Sequence variation in a nanobody against a Spirochaetia PIN domain

The nanobody covered a surface of a PIN domain-containing protein from Spirochaetia where helices and loops brought clusters of acidic side chains alongside exposed hydrophobic ones. All structures and binding effects described here were predicted by computation, and none was measured.

Target sequence: MIKAIIDTGPIVAFFDESDNYCLQCRSFLKNFKGRLFTSLAVVTEVSYLLSDNKRIQKAFIEWIDNNAISILNQDNDQFGSILFFMDKYADRPMDFADASLMTISEAYEIQNIFTLDSDFRFYKSRKGMSLKIINENMIKD

Starting nanobody sequence: QLQLVESGGGLVQAGGSMRLSCAASRNIIKYFMGWHRQAPGKQRELVAKILALSTNYADSVKGRFTISRDNTKNTVYLQMNSLKVEDTAVYYCAARLYLSTPSYWGQGTQVTVSS

This is the structural model for those sequences.
């Protein structure tokens, strides 16, 4: 069973019918034969980005309640790693949610990512390992 | 750093239409994107903004201007219809990631509406 991290962008696109990525994200998720993981930071960010349409925001929360993705815990001792990644990539910049995904990748040994952000091509773990973008063909330079 | 490049400005007759584009150097789905304008001798003012599911407009442009985006092209648009001479200004694309990050600005594109 393939394990993959999912980023904010694909989730927002999945729920926003006006997003030109919507159909591609829906198709990818329909055909994905593995398990999706994310952080509570990403869930909070998505909820905020969808907050101007309460029907869509509710649908997103129900989607999580129906076990569409698994939320991986982060405790206090992972915050040193979050700070490390935010500092290392301050020039991009890397935000808190993206840093949280790097830390769950390391802590849970999950290297596959579903993202619309090409900056994930450049991010490396503390051991120098890159994430594998499983939807690479969807991302433009 | 996020880079923004505006295009599409120029000279147009009053009553006409024009479409501005703002190309971003990375995916913009998480950014507050907006258009601002500055007429000679005036302060820069917000014209339109877009975040995910919502748009907001200055009262002076409601019903005439439309902001939209295409995240597959990292591009935000401003469609300007029923243009008036008072719409003459330099138009700037702006982006910010939450209120905690600095704003990023393009260089601006001149829009001139002649009577």
């Amino acid at each position: 069973m393939i394990k993959a991290i999912i980023d904010t962008g694909p989730i927002v696109a999945f729920f926003d019918e006006s997003d030109n990525y919507c159909l591609q994200c829906r198709s990818f998720l329909k055909n994905f034969k593995g398990r999706l993981f994310t952080s509570l930071a990403v869930v909070t960010e998505v909820s905020y980005l969808l907050s101007d349409n309460k029907r869509i925001q509710k649908a997103f929360i129900e989607w999580i309640d129906n076990n569409a993705i698994s939320i991986l815990n982060q405790d206090n001792d992972q915050f040193g790693s979050i700070l490390f990644f935010m500092d290392k990539y301050a020039d991009r910049p890397m935000d808190f949610a993206d840093a949280s995904l790097m830390t769950i990748s390391e802590a849970y040994e999950i290297q596959n990512i579903f993202t619309l952000d090409s900056d994930f091509r450049f991010y490396k773990s503390r051991k120098g390992m890159s994430l594998k973008i499983i939807n690479e063909n969807m991302i433009k330079d | 750093q996020l880079q923004l490049v505006e295009s599409g400005g120029g000279l147009v007759q009053a009553g006409g239409s024009m479409r501005l584009s703002c190309a971003a150097s990375r995916n913009i789905i998480k950014y507050f994107m907006g258009w601002h304008r500055q007429a000679p001798g005036k302060q820069r003012e917000l014209v339109a903004k877009i975040l995910a599911l919502s748009t907001n407009y200055a009262d002076s442009v409601k019903g005439r201007f439309t902001i939209s985006r295409d995240n597959t092209k990292n591009t935000v648009y401003l469609q300007m219809n029923s243009l008036k001479v008072e719409d003459t200004a330099v138009y700037y694309c702006a982006a910010r990631l939450y209120l905690s990050t600095p704003s990023y600005w393009g260089q601006g594109t001149q829009v001139t509406v002649s009577s």

Residues were numbered sequentially along each chain, without an antibody scheme. In the starting model, CDR1 of the binder met the target's acidic groups through R26 and K30. CDR2 lay along the target's Y48 to I56 stretch, while CDR3 reached its E45, Y48 and D95. The binder's framework also took part, with Q1 beside target D91 and residues 69 to 72 against target D16, D19, N20 and Y21. Each step mutated the current lead, meaning the best nanobody up to that point.

Step 1. R26Y, K30N, L51R and L97N together gave a large predicted loss against the starting design. Binder R26 had formed salt bridges with target D117 and D119, and K30 with target E45, D95 and D98. L51 had rested on the target's Y48 and L49, and L97 on its D95. The variant could not be placed reliably, but removing positive charges from such acidic surroundings was a plausible cause.

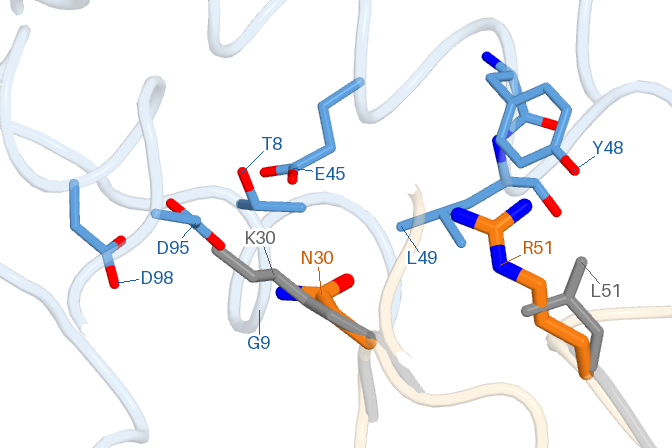
K30N and L51R overlaid on the earlier pose, with old side chains gray, new ones orange and target residues, including E45, Y48, L49, D95 and D98, blue. Throughout, dashed lines are the polar contacts of just the one model drawn; a bond that most other predictions lack is treated as absent in the text.

Step 2. F32Y with Y98L produced a predicted gain, and this variant became the current lead. Binder Y98 had touched target E45 and Y48 and hydrogen-bonded to E45, whereas the leucine lay against Y48 and L49. Binder position 32 lost its steady contact with target Y48. An aliphatic side chain may have suited this hydrophobic patch, although neither mutation was tested alone.

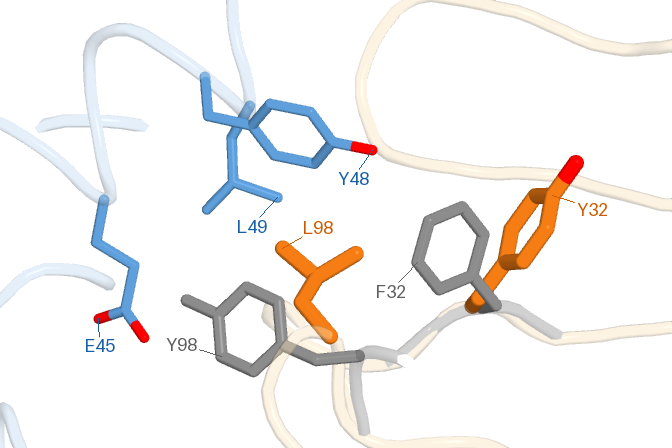
Y98L and F32Y beside target E45, Y48 and L49.

Step 3. A large predicted loss followed from K30R, L97M, L98D and Y104K, which were discarded. No dependable binding arrangement emerged. Arginine kept the charge of binder K30 with a bulkier head, while aspartate put a negative charge where L98 had met target Y48 and L49. Either could have been harmful, as could disturbing the contacts of L97 with target D95 and Y104 with target P93.

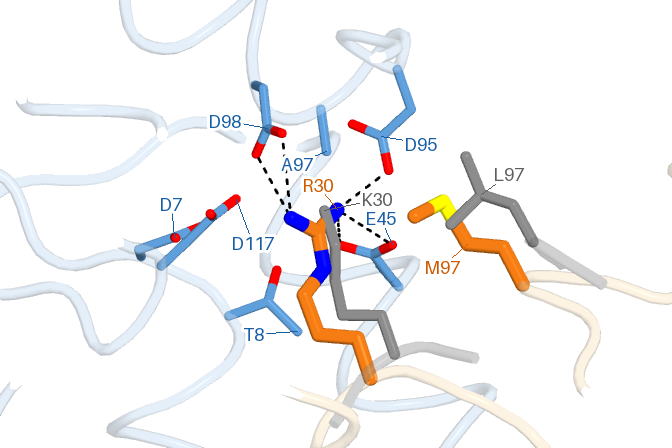
K30R and L97M near target T8, E45, D95 and D98.

Step 4. Pairing I29T with L53Y brought a predicted loss, so the current lead was kept. The smaller, more polar threonine still touched target G9 and V12 but no longer A13. Tyrosine retained the leucine's contacts with target D16, L50, N53 and I56 and added a hydrogen bond to the L50 backbone, while binder A52 parted from target L49. The new bond apparently did not make up for reduced hydrophobic contact.

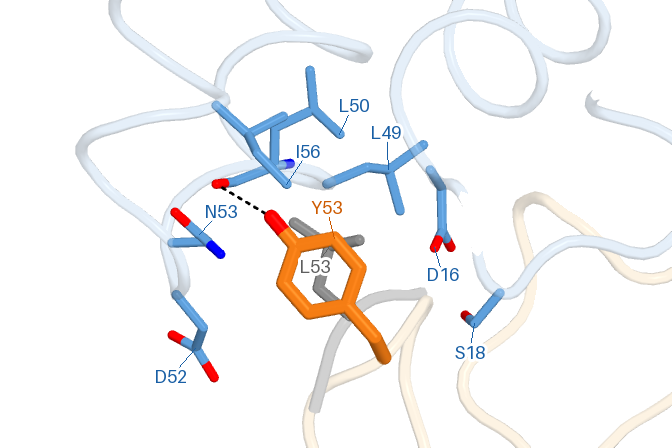
L53Y among target D16, L50, N53 and I56.

Step 5. For I29W, K30L, L51H and A52V, the predicted loss was large, and the variant was set aside without a trustworthy model of its complex. Leucine could not reproduce the salt bridges of binder K30. The other mutations added bulk or polarity where the binder had fitted against target G9, V12, A13, Y48 and L49, so several causes were possible.

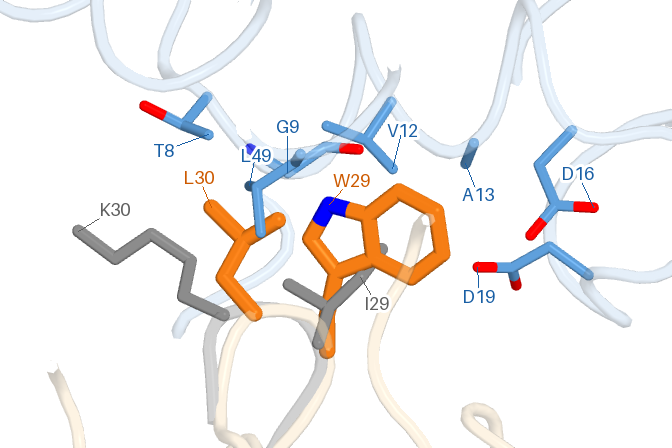
K30L and I29W superimposed on the earlier pose, near target T8, G9, V12 and A13.

Step 6. L98V alone yielded a predicted gain and was carried forward. Valine touched the same target residues as leucine, Y48 and L49, and binder Y32 now settled against Y48 as well. The shorter side chain may have preserved the hydrophobic contact while leaving room for the tyrosine rings to meet.

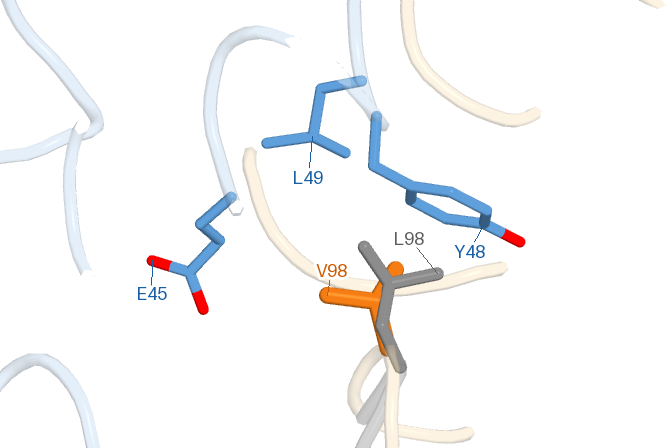
L98V next to target E45, Y48 and L49.

Step 7. Combining R26Y, N27S, Y32F and L97I led to a large predicted loss, and none was retained. The binder's placement became uncertain. Tyrosine lacked the charge that R26 had offered target D117 and D119, and phenylalanine lacked the hydroxyl of Y32, which had hydrogen-bonded to target Y48. These changes could not be separated from those at N27, beside target L116, and L97, beside target D95.

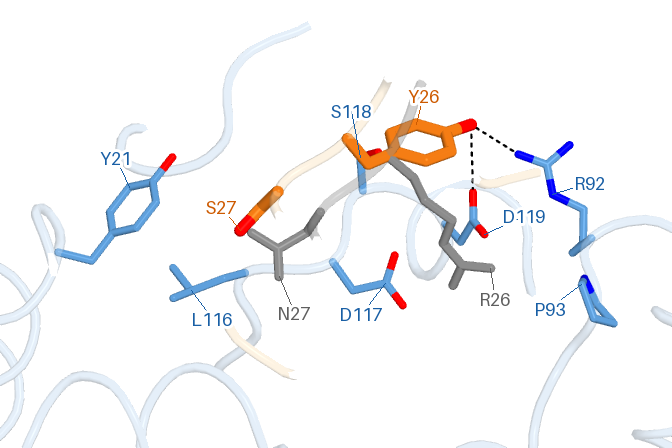
R26Y and N27S near target P93, L116, D117 and D119.

Step 8. R26W and N27Y were rejected after a large predicted loss. Arginine had hydrogen-bonded to the backbone of target R92 and P93 in addition to its salt bridges, but tryptophan found no lasting partner. Binder Y27 reached target G9 and D117 as well as L116, while binder I29, Y32 and N71 lost their packing against target G9, Y48 and D19, respectively. Aromatic bulk seemed a poor substitute for the charged network.

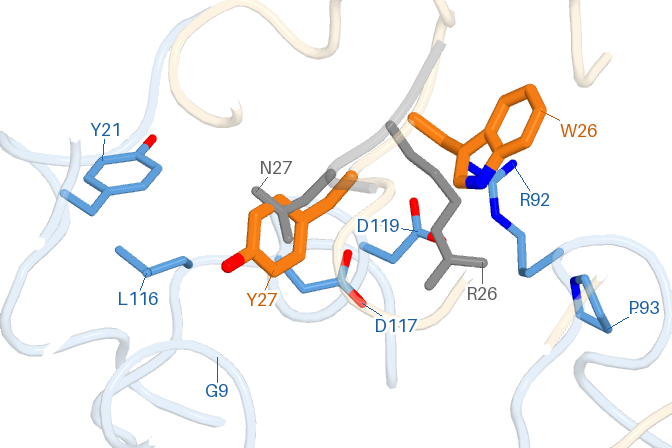
N27Y and R26W with target G9, R92, P93, L116, D117 and D119.

Step 9. The single mutation Y104W resulted in a predicted loss and was not adopted. Tryptophan rested on target P93, which tyrosine had only grazed, but binder Y32 no longer packed against target Y48. A closer contact at one site may thus have been paid for at another.

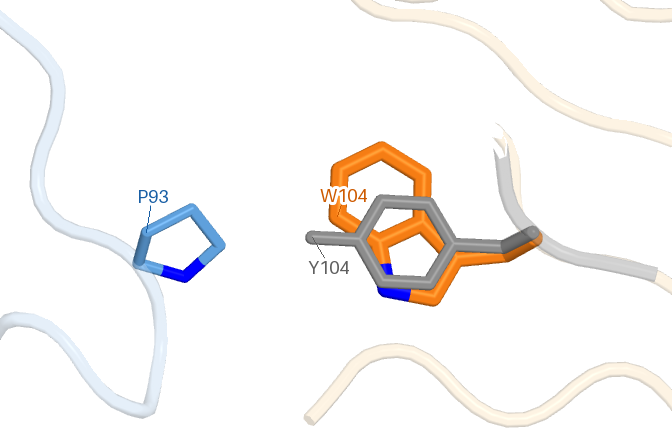
Y104W beside target P93.

Step 10. With I29L, Y31N, S54R and Y104H came a large predicted loss, leaving the current lead in place. Binder I29 had fitted against target G9, V12 and A13, S54 had hydrogen-bonded to target D52, and Y31 and Y104 had merely brushed target P93. Altered branching at position 29 might have mattered, but without a reliable structure the cause remained unresolved.

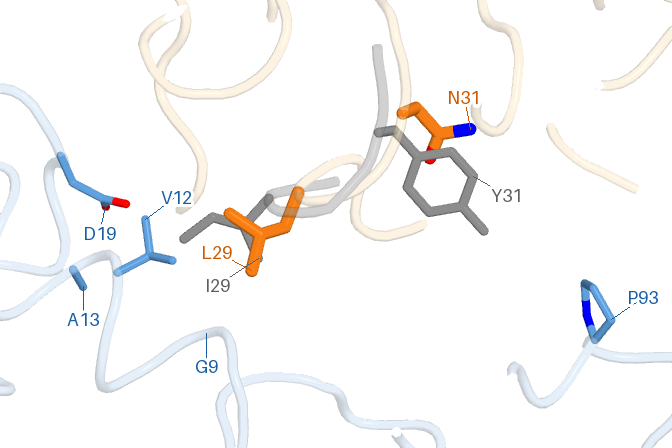
I29L and Y31N near target G9, V12, A13 and P93.

Step 11. V98M registered a predicted loss, so valine stayed. Methionine did not maintain the contacts with target Y48 and L49, and the packing of binder Y32 on Y48 also disappeared. Hydrophobicity alone appeared insufficient here, perhaps because a long, flexible chain settled less readily than a compact, branched one.

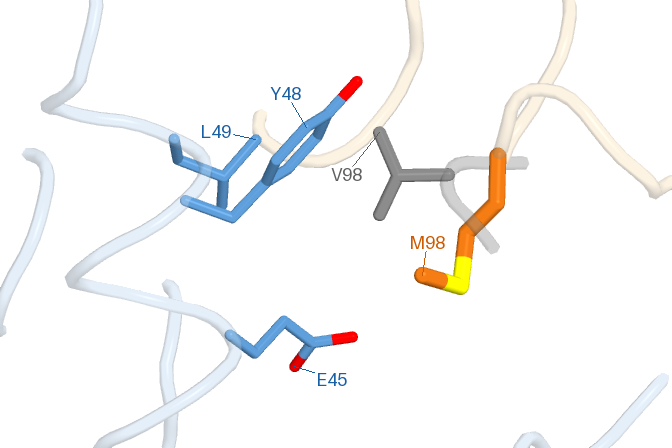
V98M alongside target E45, Y48 and L49.

Step 12. S54R, N56D, V98L and P102Q jointly delivered a predicted gain, and all entered the current lead. Binder R54 lay against target D52 without the serine's hydrogen bond, and L98 reached target E45 as well as Y48 and L49. Positions 56 and 102 had no persistent target contact before or after. Binder Y32 lost its packing on target Y48, and L53 on target I56. A positive charge near D52 may have helped, but the contacts did not clearly explain the result, especially as valine had outperformed leucine in step 6.

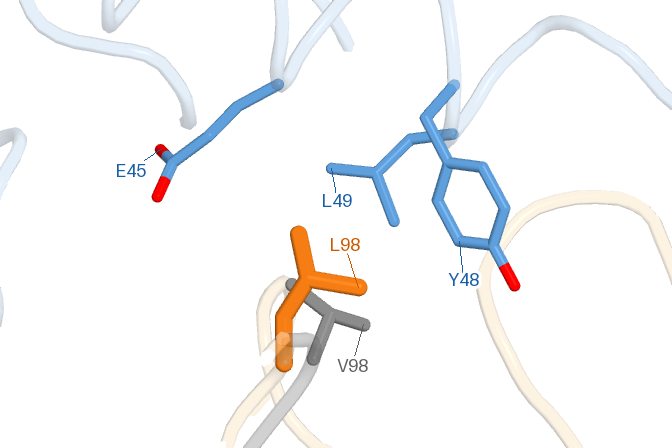
V98L with target E45, Y48 and L49.

Step 13. On its own, I29W caused a large predicted loss and was dropped. Isoleucine had touched target G9 and V12, whereas tryptophan touched T8, G9 and L49. Binder N27 shifted from target L116 to D117, and R26 and K30 lost their packing on target D119 and T8, respectively. The ring was probably too large for this site and disturbed its CDR1 neighbours.

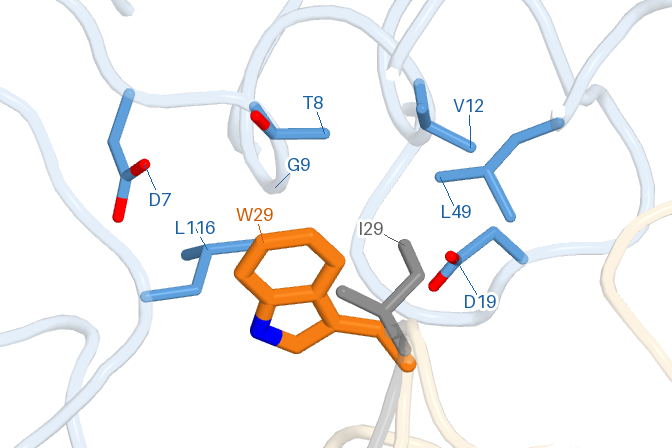
I29W among target T8, G9, V12 and L49.

Step 14. L51M left predicted binding essentially unchanged, and leucine was kept. Both side chains lay on target L49. Binder Y32 regained its packing with target Y48 and R54 formed a salt bridge with target D52, yet these additions brought no clear benefit. Position 51 seemed to tolerate a hydrophobic replacement of similar size.

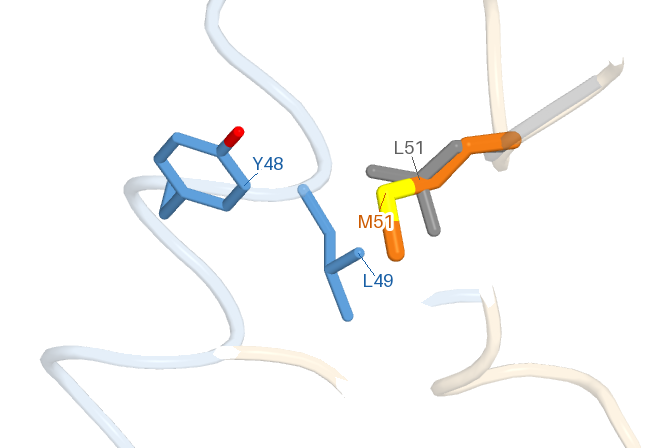
L51M beside target Y48 and L49.

Step 15. The variant carrying R54S, L98F, L99R and Q102P showed a large predicted loss and went no further. Its position on the target was poorly defined. Serine and proline restored residues present in earlier leads, which cast more suspicion on the other mutations. Phenylalanine may have fitted badly where binder L98 had met target E45, Y48 and L49, or arginine may have unsettled CDR3, although L99 had made no stable target contact.

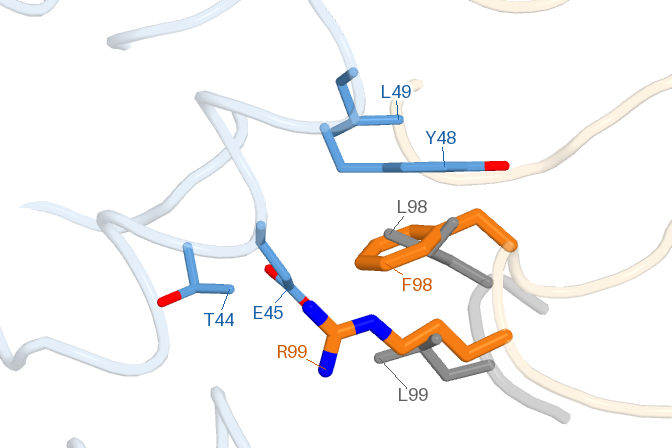
L98F and L99R near target T44, E45, Y48 and L49.

Step 16. K30Y plus Y31W incurred a large predicted loss, and the current lead stood. No credible complex was obtained. Binder Y31 had only skimmed target P93, whereas K30 had paired with target E45, D95 and D98. Removal of that charge was the likelier explanation, though crowding by tryptophan could not be excluded.

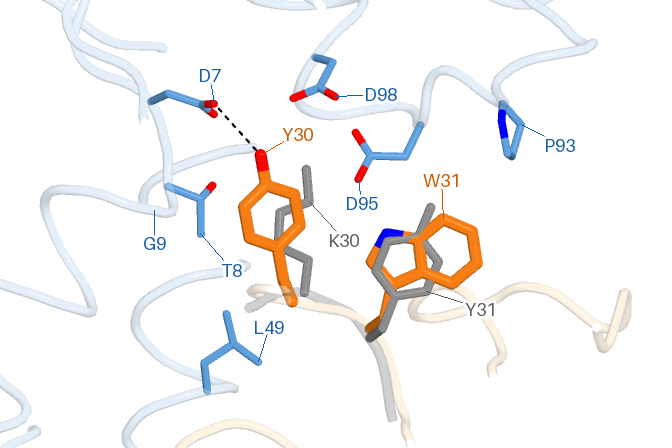
K30Y and Y31W with target T8, P93, D95 and D98.

Step 17. Introducing R26W, N27I, R54N and Y104M also meant a large predicted loss, and none was kept. The binding geometry could not be established. The mutations removed positive charge facing target D117, D119 and D52, and altered the residues beside target L116 and P93. As in step 8, the result was consistent with a need for binder R26 without isolating it.

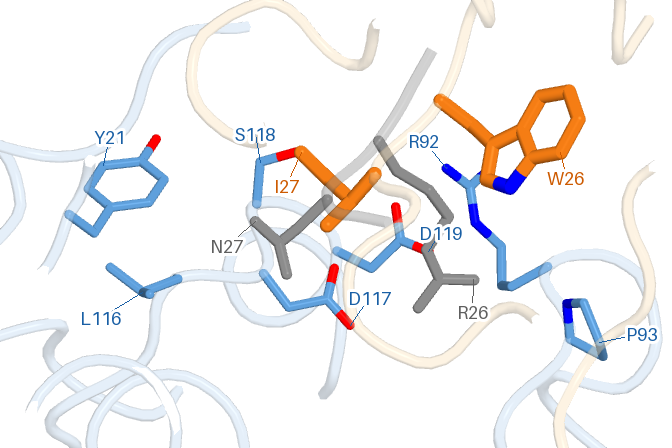
R26W and N27I near target R92, P93, L116, D117 and D119.

Step 18. R26K with L53R gave a large predicted loss and did not replace the current lead. Despite retaining a positive charge, binder K26 held no steady contact. L53 had lain against target D16, L50 and N53, but the nanobody now adopted a different pose, with R53 forming salt bridges to target D7, E45, D95 and D98. The new arginine may have competed for the acidic cluster previously occupied by binder K30.

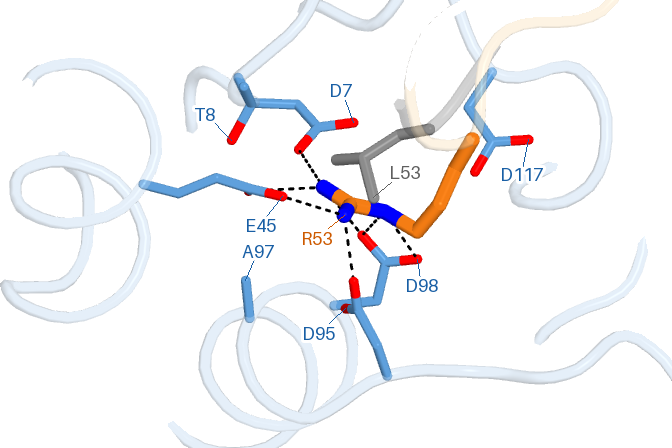
L53R near target D7, E45, D95 and D98, with the old binder overlaid on the new pose.

The best design overall came from step 12. It differed from the start by F32Y, S54R, N56D, Y98L and P102Q, and showed a large predicted gain over it, with a confidently modelled interface.

Final nanobody sequence: QLQLVESGGGLVQAGGSMRLSCAASRNIIKYYMGWHRQAPGKQRELVAKILALRTDYADSVKGRFTISRDNTKNTVYLQMNSLKVEDTAVYYCAARLLLSTQSYWGQGTQVTVSS

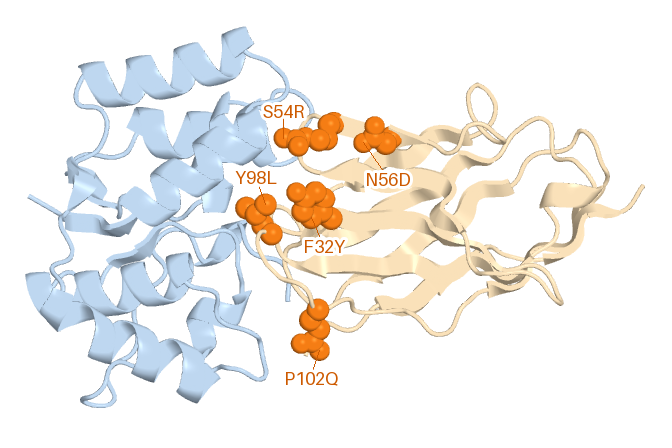
The whole final complex, with the target pale blue, the binder pale orange and side chains differing from the start as orange spheres.

Taken together, the predictions favored a binder that met this target's acidic groups with precisely placed positive charges: arginine at 26 for target D117 and D119, and lysine at 30 for target E45, D95 and D98. Every variant replacing either showed a large predicted loss, even when charge was conserved, although each also carried other mutations. Framework contacts with target D16, D19 to Y21 and D91 were present in both the starting and final designs, but their importance was not tested.

Around those charges, the predictions favored moderately sized hydrophobic side chains: isoleucine at 29 against target G9 and V12, leucine or methionine at 51 against target L49, leucine at 53 against target L50, and valine or leucine at 98 against target Y48 and L49. Tyrosine at 32, hydrogen-bonded to target Y48, and arginine at 54, beside target D52, belonged to favorable combinations. The predictions argued against tryptophan at 29 or 104, methionine at 98 and, less directly, aromatic residues at 26 or arginine at 53. Added contacts counted for little when the surrounding fit was disturbed.